# Nanobody substitutions against Group-specific protein

Target, Group-specific protein: MKFDDQRLLGVRLGSVLVTEENQYLVIKKKDHYALLNIHNLECTHVEVQLEHLEEMLREDFQESITEIIAPEHIKIVAKNVI

Starting nanobody, numbered sequentially along the chain: QVQLQESGGGLVQAGGSLRLSCAASGRTSDIKRMGWFRQAPGKEREFVAAIFWRTGSAYDADSVKGRFAISRDNAKNTVYLQMNSLKPEDTAVYYCAASEVIKDGNYYSYQTYWGQGTQVTVSS

The two are predicted to dock like this:
Amino acid sequence: MKFDDQRLLGVRLGSVLVTEENQYLVIKKKDHYALLNIHNLECTHVEVQLEHLEEMLREDFQESITEIIAPEHIKIVAKNVI
Amino acid sequence: QVQLQESGGGLVQAGGSLRLSCAASGRTSDIKRMGWFRQAPGKEREFVAAIFWRTGSAYDADSVKGRFAISRDNAKNTVYLQMNSLKPEDTAVYYCAASEVIKDGNYYSYQTYWGQGTQVTVSS
């Protein structure tokens, strides 16, 4: 059996990576990817290819991904503002 | 502090092979990744290959894929770059790099250490 639908298994630009401690949005800055922590809004540069992001989190941050939320399932909602 | 010492550079004919070594010394326990970059005359420094220190998982640039292989010797705190099927375009100064991660609260940043570089010249 071949499994060739990358949309279901991978980290992509705009994915949210959920760990037990944090939630990271994958963004692009010029020629690099970065991880934006959506709670504290801090960015960390990503110096690896996206296929290595999960390993980078495990090795560098000691965090394991528990869920990957596809970009299509993410919305930013503005509430009532003055 | 981490000190990096490259060795193994030199002159080699096209199609030949060369093996670079990089020994890390000093406070090496916090290193997360080691790798190689290169800079040819008149060009910007470019990534070549890297290895995750703990797992030995390796990755490389498309320009060297299938020809170069990075590896690690745990006992010697040394990484190697095996370069095969060398081309004149591979002529450059090759730099060893090592990275550690600094965590301050939820902030992460990288400290990167660089070697002095070793010249690789590939003649046609």

All structures and outcomes here were computed from models of the binding interface, not measured.

## CDR2 and the target helix

The binder mutant Phe52→Glu was a far poorer predicted binder than the starting design, the initial template. Phe52 had rested against target Glu55, Met56 and Glu59, whereas the mutant could not be placed reliably. Lost packing and repulsion between carboxylates probably both contributed.

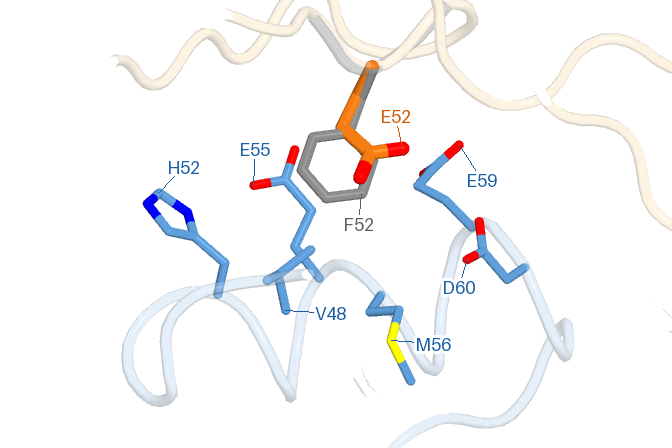
Phe52→Glu overlaid on the earlier pose near target Glu55, Met56 and Glu59, with the old side chain gray, the new one orange and target residues blue. Throughout, dashed lines are the polar contacts of just the one model drawn; some don't hold up in repeat predictions, and the text doesn't count them.

## CDR3, CDR1 and the adjoining target loops

Thr112→His outperformed the template in silico and replaced it. Threonine had made no consistent contact, but the longer histidine packed and hydrogen-bonded against target Glu47. Binder Arg33 also gained a salt bridge to Glu47 and packing on target Val48, suggesting that the benefit spread to neighbouring positions.

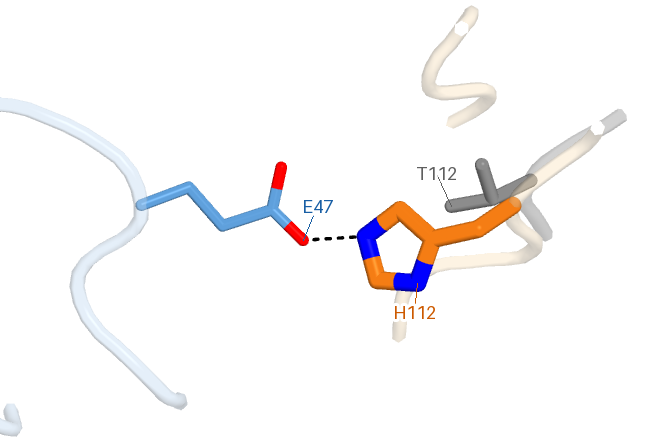
Thr112→His beside target Glu47.

Tyr108→Phe was a poorer predicted binder. The ring still lay on target Phe61, but without its hydroxyl it no longer hydrogen-bonded to that residue's backbone or to target Glu63. A backbone bond to target Thr44 also disappeared. Packing alone seemed insufficient here.

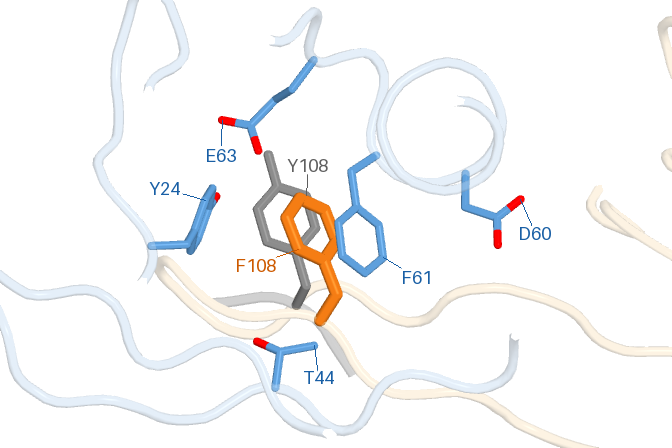
Tyr108→Phe with target Thr44, Phe61 and Glu63.

Lys32→Leu + Arg33→Tyr + Tyr110→His underperformed in silico. The nanobody adopted a different pose, with Leu32 and His110 against target Phe61 and Tyr33 against target His45 and Val46. Arg33's salt bridges to target Glu47 and Asp60 were gone, as was Tyr110's hydrogen bond to Asp60. No single substitution could be blamed.

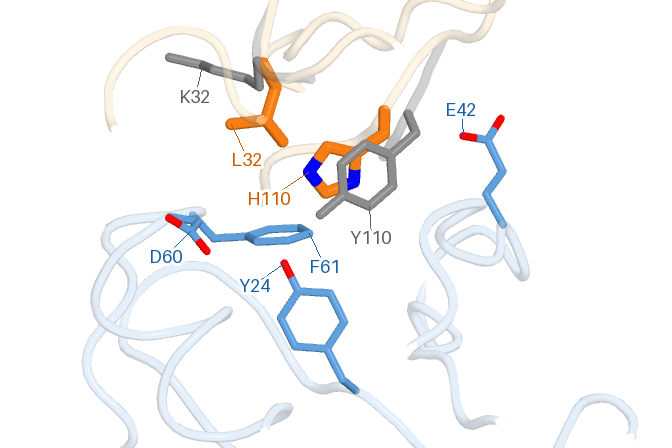
Tyr110→His and Lys32→Leu near target Asp60 and Phe61, with the old binder overlaid on the new pose.

## CDR2 along the helical face

Phe52→Lys underperformed by a wide margin in silico and gave no dependable binding geometry. Although lysine could complement target Glu55 and Glu59, charge apparently could not replace a flat ring lying across them and Met56.

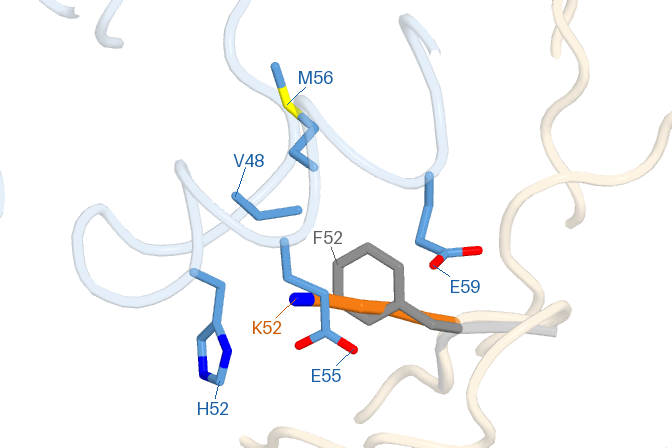
Phe52→Lys overlaid on the earlier pose near target Glu55, Met56 and Glu59.

Ile31→Thr + Phe52→Trp + His112→Thr made a poorer predicted binder. Neither residue at binder position 31 steadily engaged the target. Trp52 kept the helix packing, reached target Val48 and hydrogen-bonded to target Asp60, but Thr112 only grazed target Glu47, and binder Thr55 lost its bond to target Glu55. Undoing the earlier histidine gain may have explained the decline, leaving tryptophan's own effect unresolved.

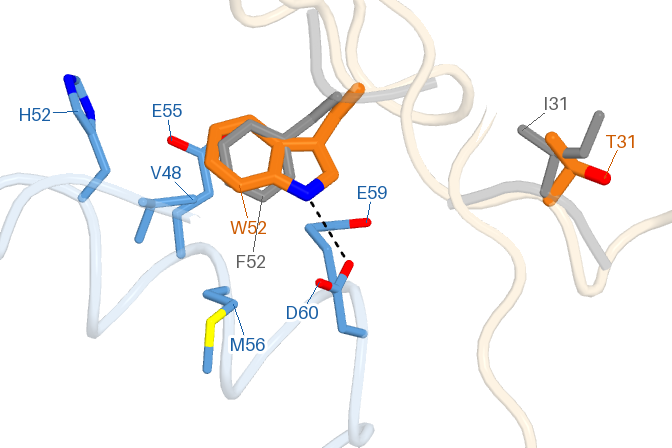
Phe52→Trp and Ile31→Thr, with target Val48, Met56 and Asp60 among the residues drawn.

Ser57→Thr was a better predicted binder and became the template. The hydroxyl still bonded to target Glu55, and the residue now packed against it too, plausibly through the added methyl group. Nearby, binder Thr55 gained packing on target Glu59.

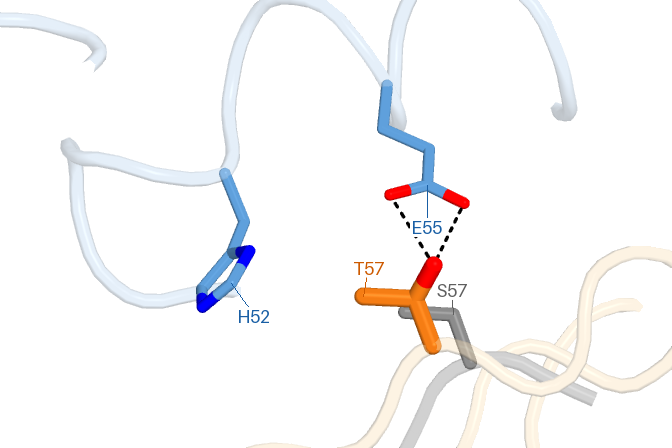
Ser57→Thr beside target His52 and Glu55.

## Across the acidic surface

Arg54→Lys + Tyr59→Met + Ser99→Glu heavily underperformed in silico, with no trustworthy pose. In the template, Arg54 formed a salt bridge with target Glu59, Tyr59 covered target Val48, Gln49 and His52, and Ser99 hydrogen-bonded to target Glu47. Placing a glutamate by Glu47 was a plausible liability, though its effect was not isolated.

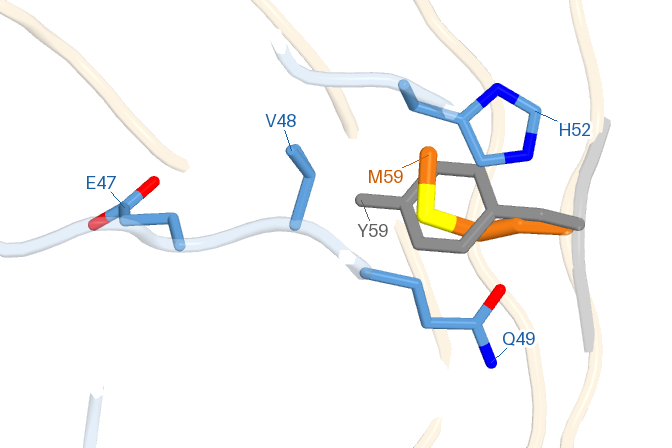
Tyr59→Met overlaid on the earlier pose near target Val48, Gln49 and His52.

Arg33→Lys + Tyr59→Thr + Tyr107→Lys was a much poorer predicted binder and had no convincing placement. Lysine kept Arg33's charge but lacked the broad guanidinium that had bridged target Glu47 and Asp60. The rings against target Val48 and Glu42 were removed simultaneously, so the cause remained uncertain.

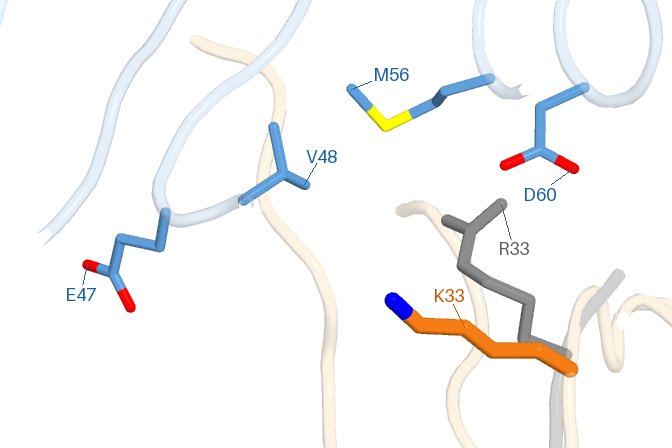
Arg33→Lys with target Glu47, Val48 and Asp60.

Phe52→His + Thr57→Asp + Tyr110→Arg also underperformed severely in silico, leaving the pose undetermined. It made the ring on the helix more polar, put a negative charge near target Glu55, and removed the tyrosine that lay against target Thr44, Glu47 and Asp60. Any of these could have mattered.

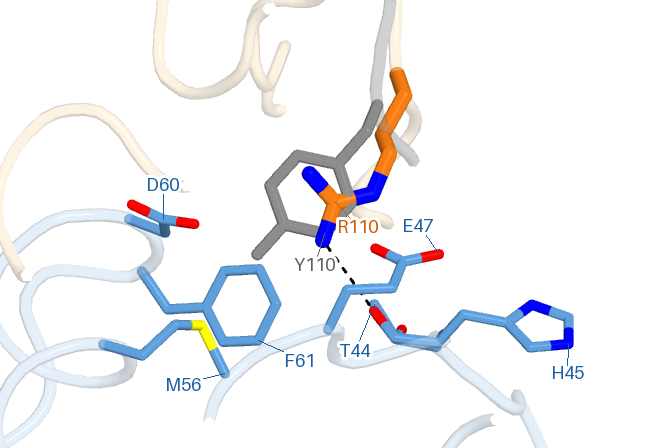
Tyr110→Arg near target Thr44, Glu47 and Asp60.

## The CDR3 tyrosines

Tyr108→His was a poorer predicted binder than the template. Histidine retained packing on target Phe61, but the hydrogen bonds to Phe61's backbone and target Thr44 were lost. The shorter side chain may have lacked tyrosine's reach in this setting.

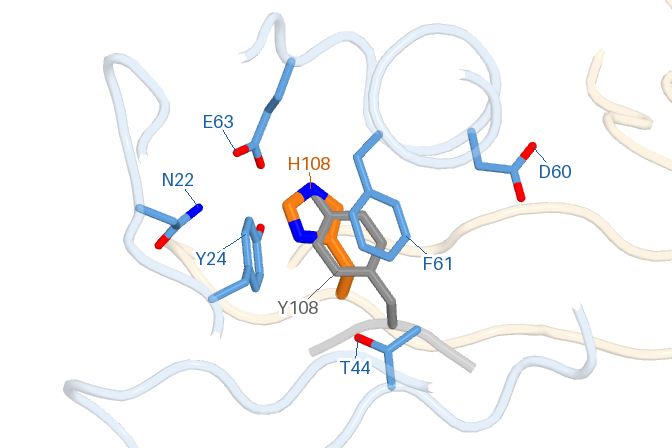
Tyr108→His near target Thr44, Phe61 and Glu63.

Tyr108→Asn likewise underperformed in silico. It touched target Phe61, as binder Val101 now did, but gave up the same hydrogen bonds. Polarity alone apparently did not reproduce tyrosine's geometry.

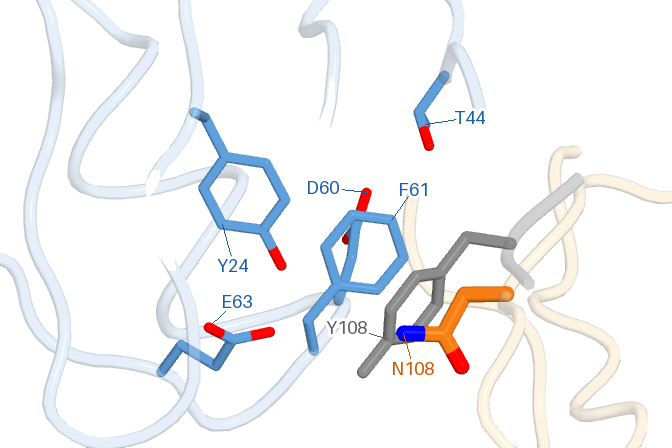
Tyr108→Asn with target Thr44, Asp60 and Phe61.

Tyr110→Ser produced a far poorer predicted binder with no credible pose. Serine retained a hydroxyl but was presumably too short to bond to target Asp60 or fill the space the ring had occupied against target Thr44 and Glu47.

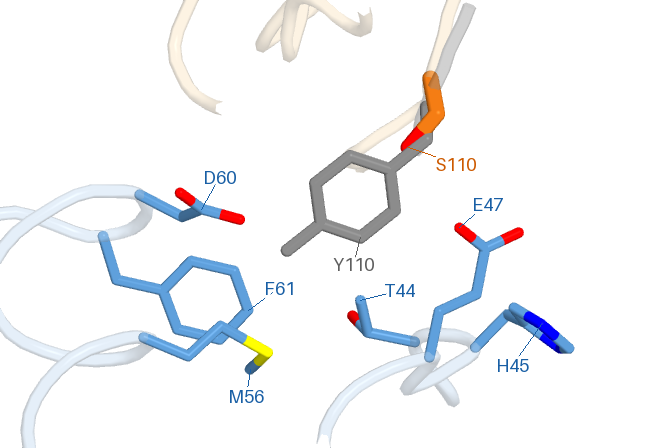
Tyr110→Ser among target Thr44, Glu47 and Asp60.

Tyr107→Gln roughly matched the template in silico and was not kept. Glutamine preserved packing on target Glu42 and added a hydrogen bond to it, while binder Lys32 gained one to the backbone of target Glu59. The ring seemed dispensable, but the added bonds brought no clear advantage.

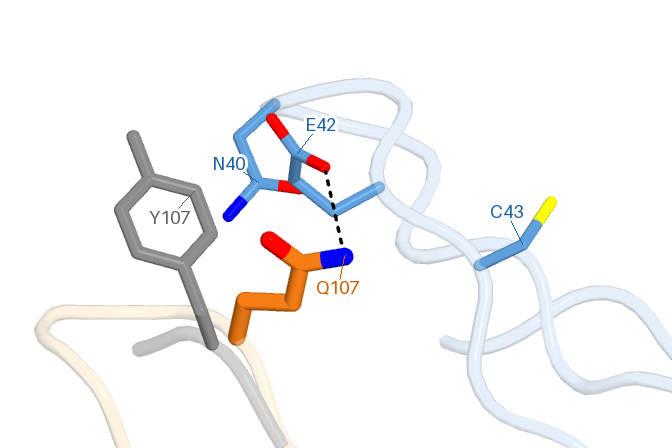
Tyr107→Gln beside target Asn40 and Glu42.

## CDR2 and target Glu55 and Glu59

Thr55→Asn underperformed sharply in silico. Asparagine hydrogen-bonded to target Glu55 and Glu59 but lost threonine's packing on them. Binder Phe52 also lost contact with target His52, and binder Tyr59 with target Gln49. Close fit appeared to matter more than extra hydrogen bonding.

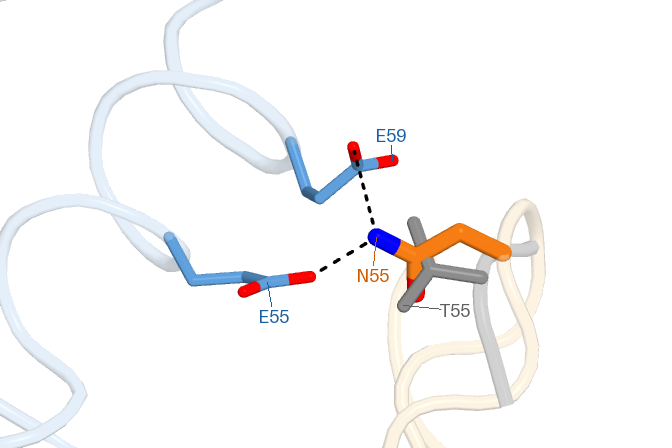
Thr55→Asn with target Glu55 and Glu59.

Phe52→Val was a much poorer predicted binder, for which no reliable pose emerged. Valine was hydrophobic but probably too small to span target Val48, His52, Glu55, Met56 and Glu59 as phenylalanine had.

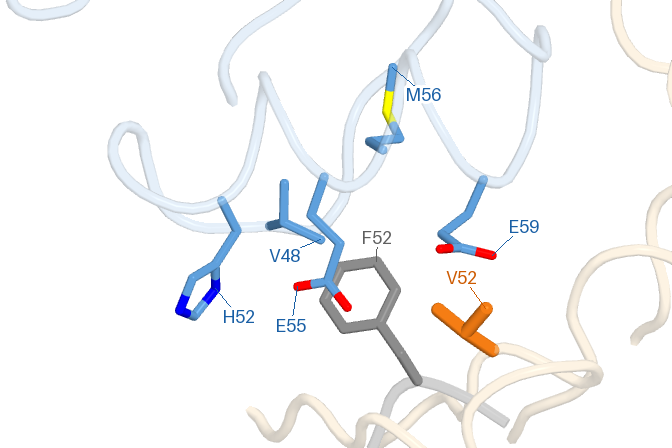
Phe52→Val facing target Val48, His52 and Met56.

## CDR1, CDR3 and the target loops

Arg33→His + Tyr107→Lys + Tyr108→His outperformed the template in silico and was carried forward. His33 gave up arginine's salt bridges but hydrogen-bonded to target Asp60 and packed on it and target Val46. Lys107 formed a salt bridge with target Glu42, and His108 stayed on target Phe61 while bonding to target Glu63. Binder Tyr59 and framework residues Phe37 and Phe47 gained packing on target Glu47. Since His108 alone had underperformed, and Lys107 had appeared in a much poorer combination, the gain could be assigned only to the set.

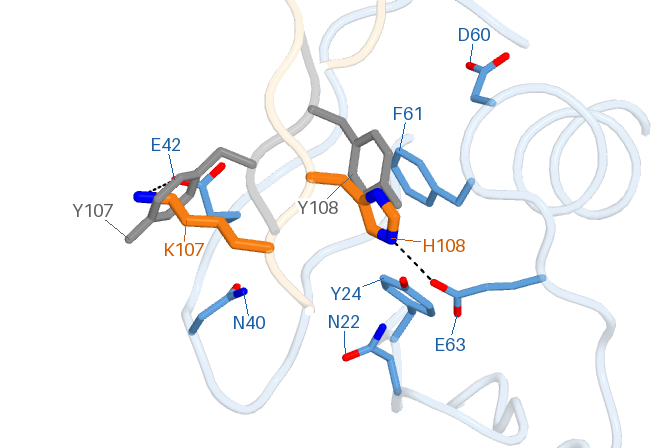
Tyr108→His and Tyr107→Lys near target Glu42, Phe61 and Glu63.

## The CDR2 ring on the helix

Phe52→Tyr was a far poorer predicted binder. The ring stayed on target Glu55, Met56 and Glu59 but lost target Val48 and His52. Binder His33 also lost target Val46, and binder His108 its bond to target Glu63. The added hydroxyl, which found no bonding partner on the target, may have shifted a snug fit.

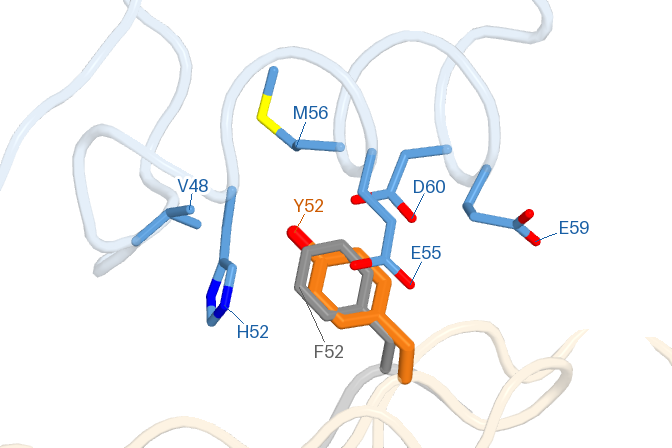
Phe52→Tyr with target Val48, His52 and Met56.

## What the target favors

The best design carried Arg33→His + Ser57→Thr + Tyr107→Lys + Tyr108→His + Thr112→His. It was a far better predicted binder than the start, with a confidently modelled interface.

Final sequence: QVQLQESGGGLVQAGGSLRLSCAASGRTSDIKHMGWFRQAPGKEREFVAAIFWRTGTAYDADSVKGRFAISRDNAKNTVYLQMNSLKPEDTAVYYCAASEVIKDGNKHSYQHYWGQGTQVTVSS

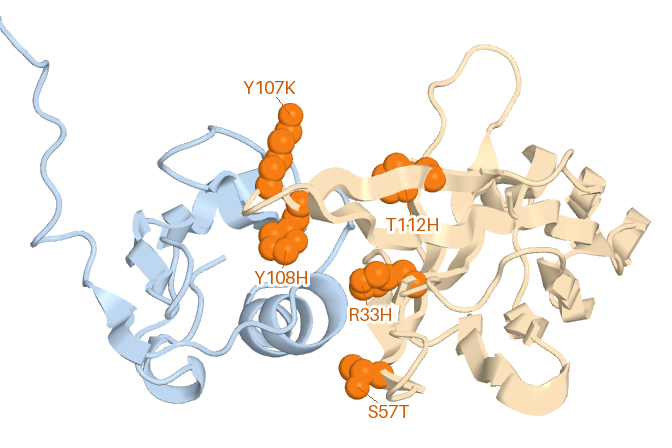
The final complex, with the target pale blue, the binder pale orange and side chains that differ from the start as orange spheres.

The predictions favored close packing on this acidic surface, supported by well-placed hydrogen bond donors. In CDR2, that meant phenylalanine at binder position 52 over target Val48 and the helix around Met56, with threonines at binder positions 55 and 57 packing and bonding along target Glu55 and Glu59. Binder Arg54 and Tyr59 flanked this patch, although neither was tested alone.

In CDR3, the models favored a large ring with a hydroxyl at binder position 110, reaching target Asp60, and histidine at 112, which ended up against target His45. Binder position 108 did best when it both packed on target Phe61 and hydrogen-bonded nearby, as tyrosine did, or as histidine did alongside binder His33 and Lys107. Position 107 tolerated a flexible polar side chain facing target Glu42.

The predictions argued against shrinking binder Phe52 or Tyr110, adding charge or a hydroxyl at position 52, and trading Thr55's packing for more hydrogen bonds. Every mutant that introduced an acidic residue was also a far poorer predicted binder, though only Phe52→Glu tested such a change alone.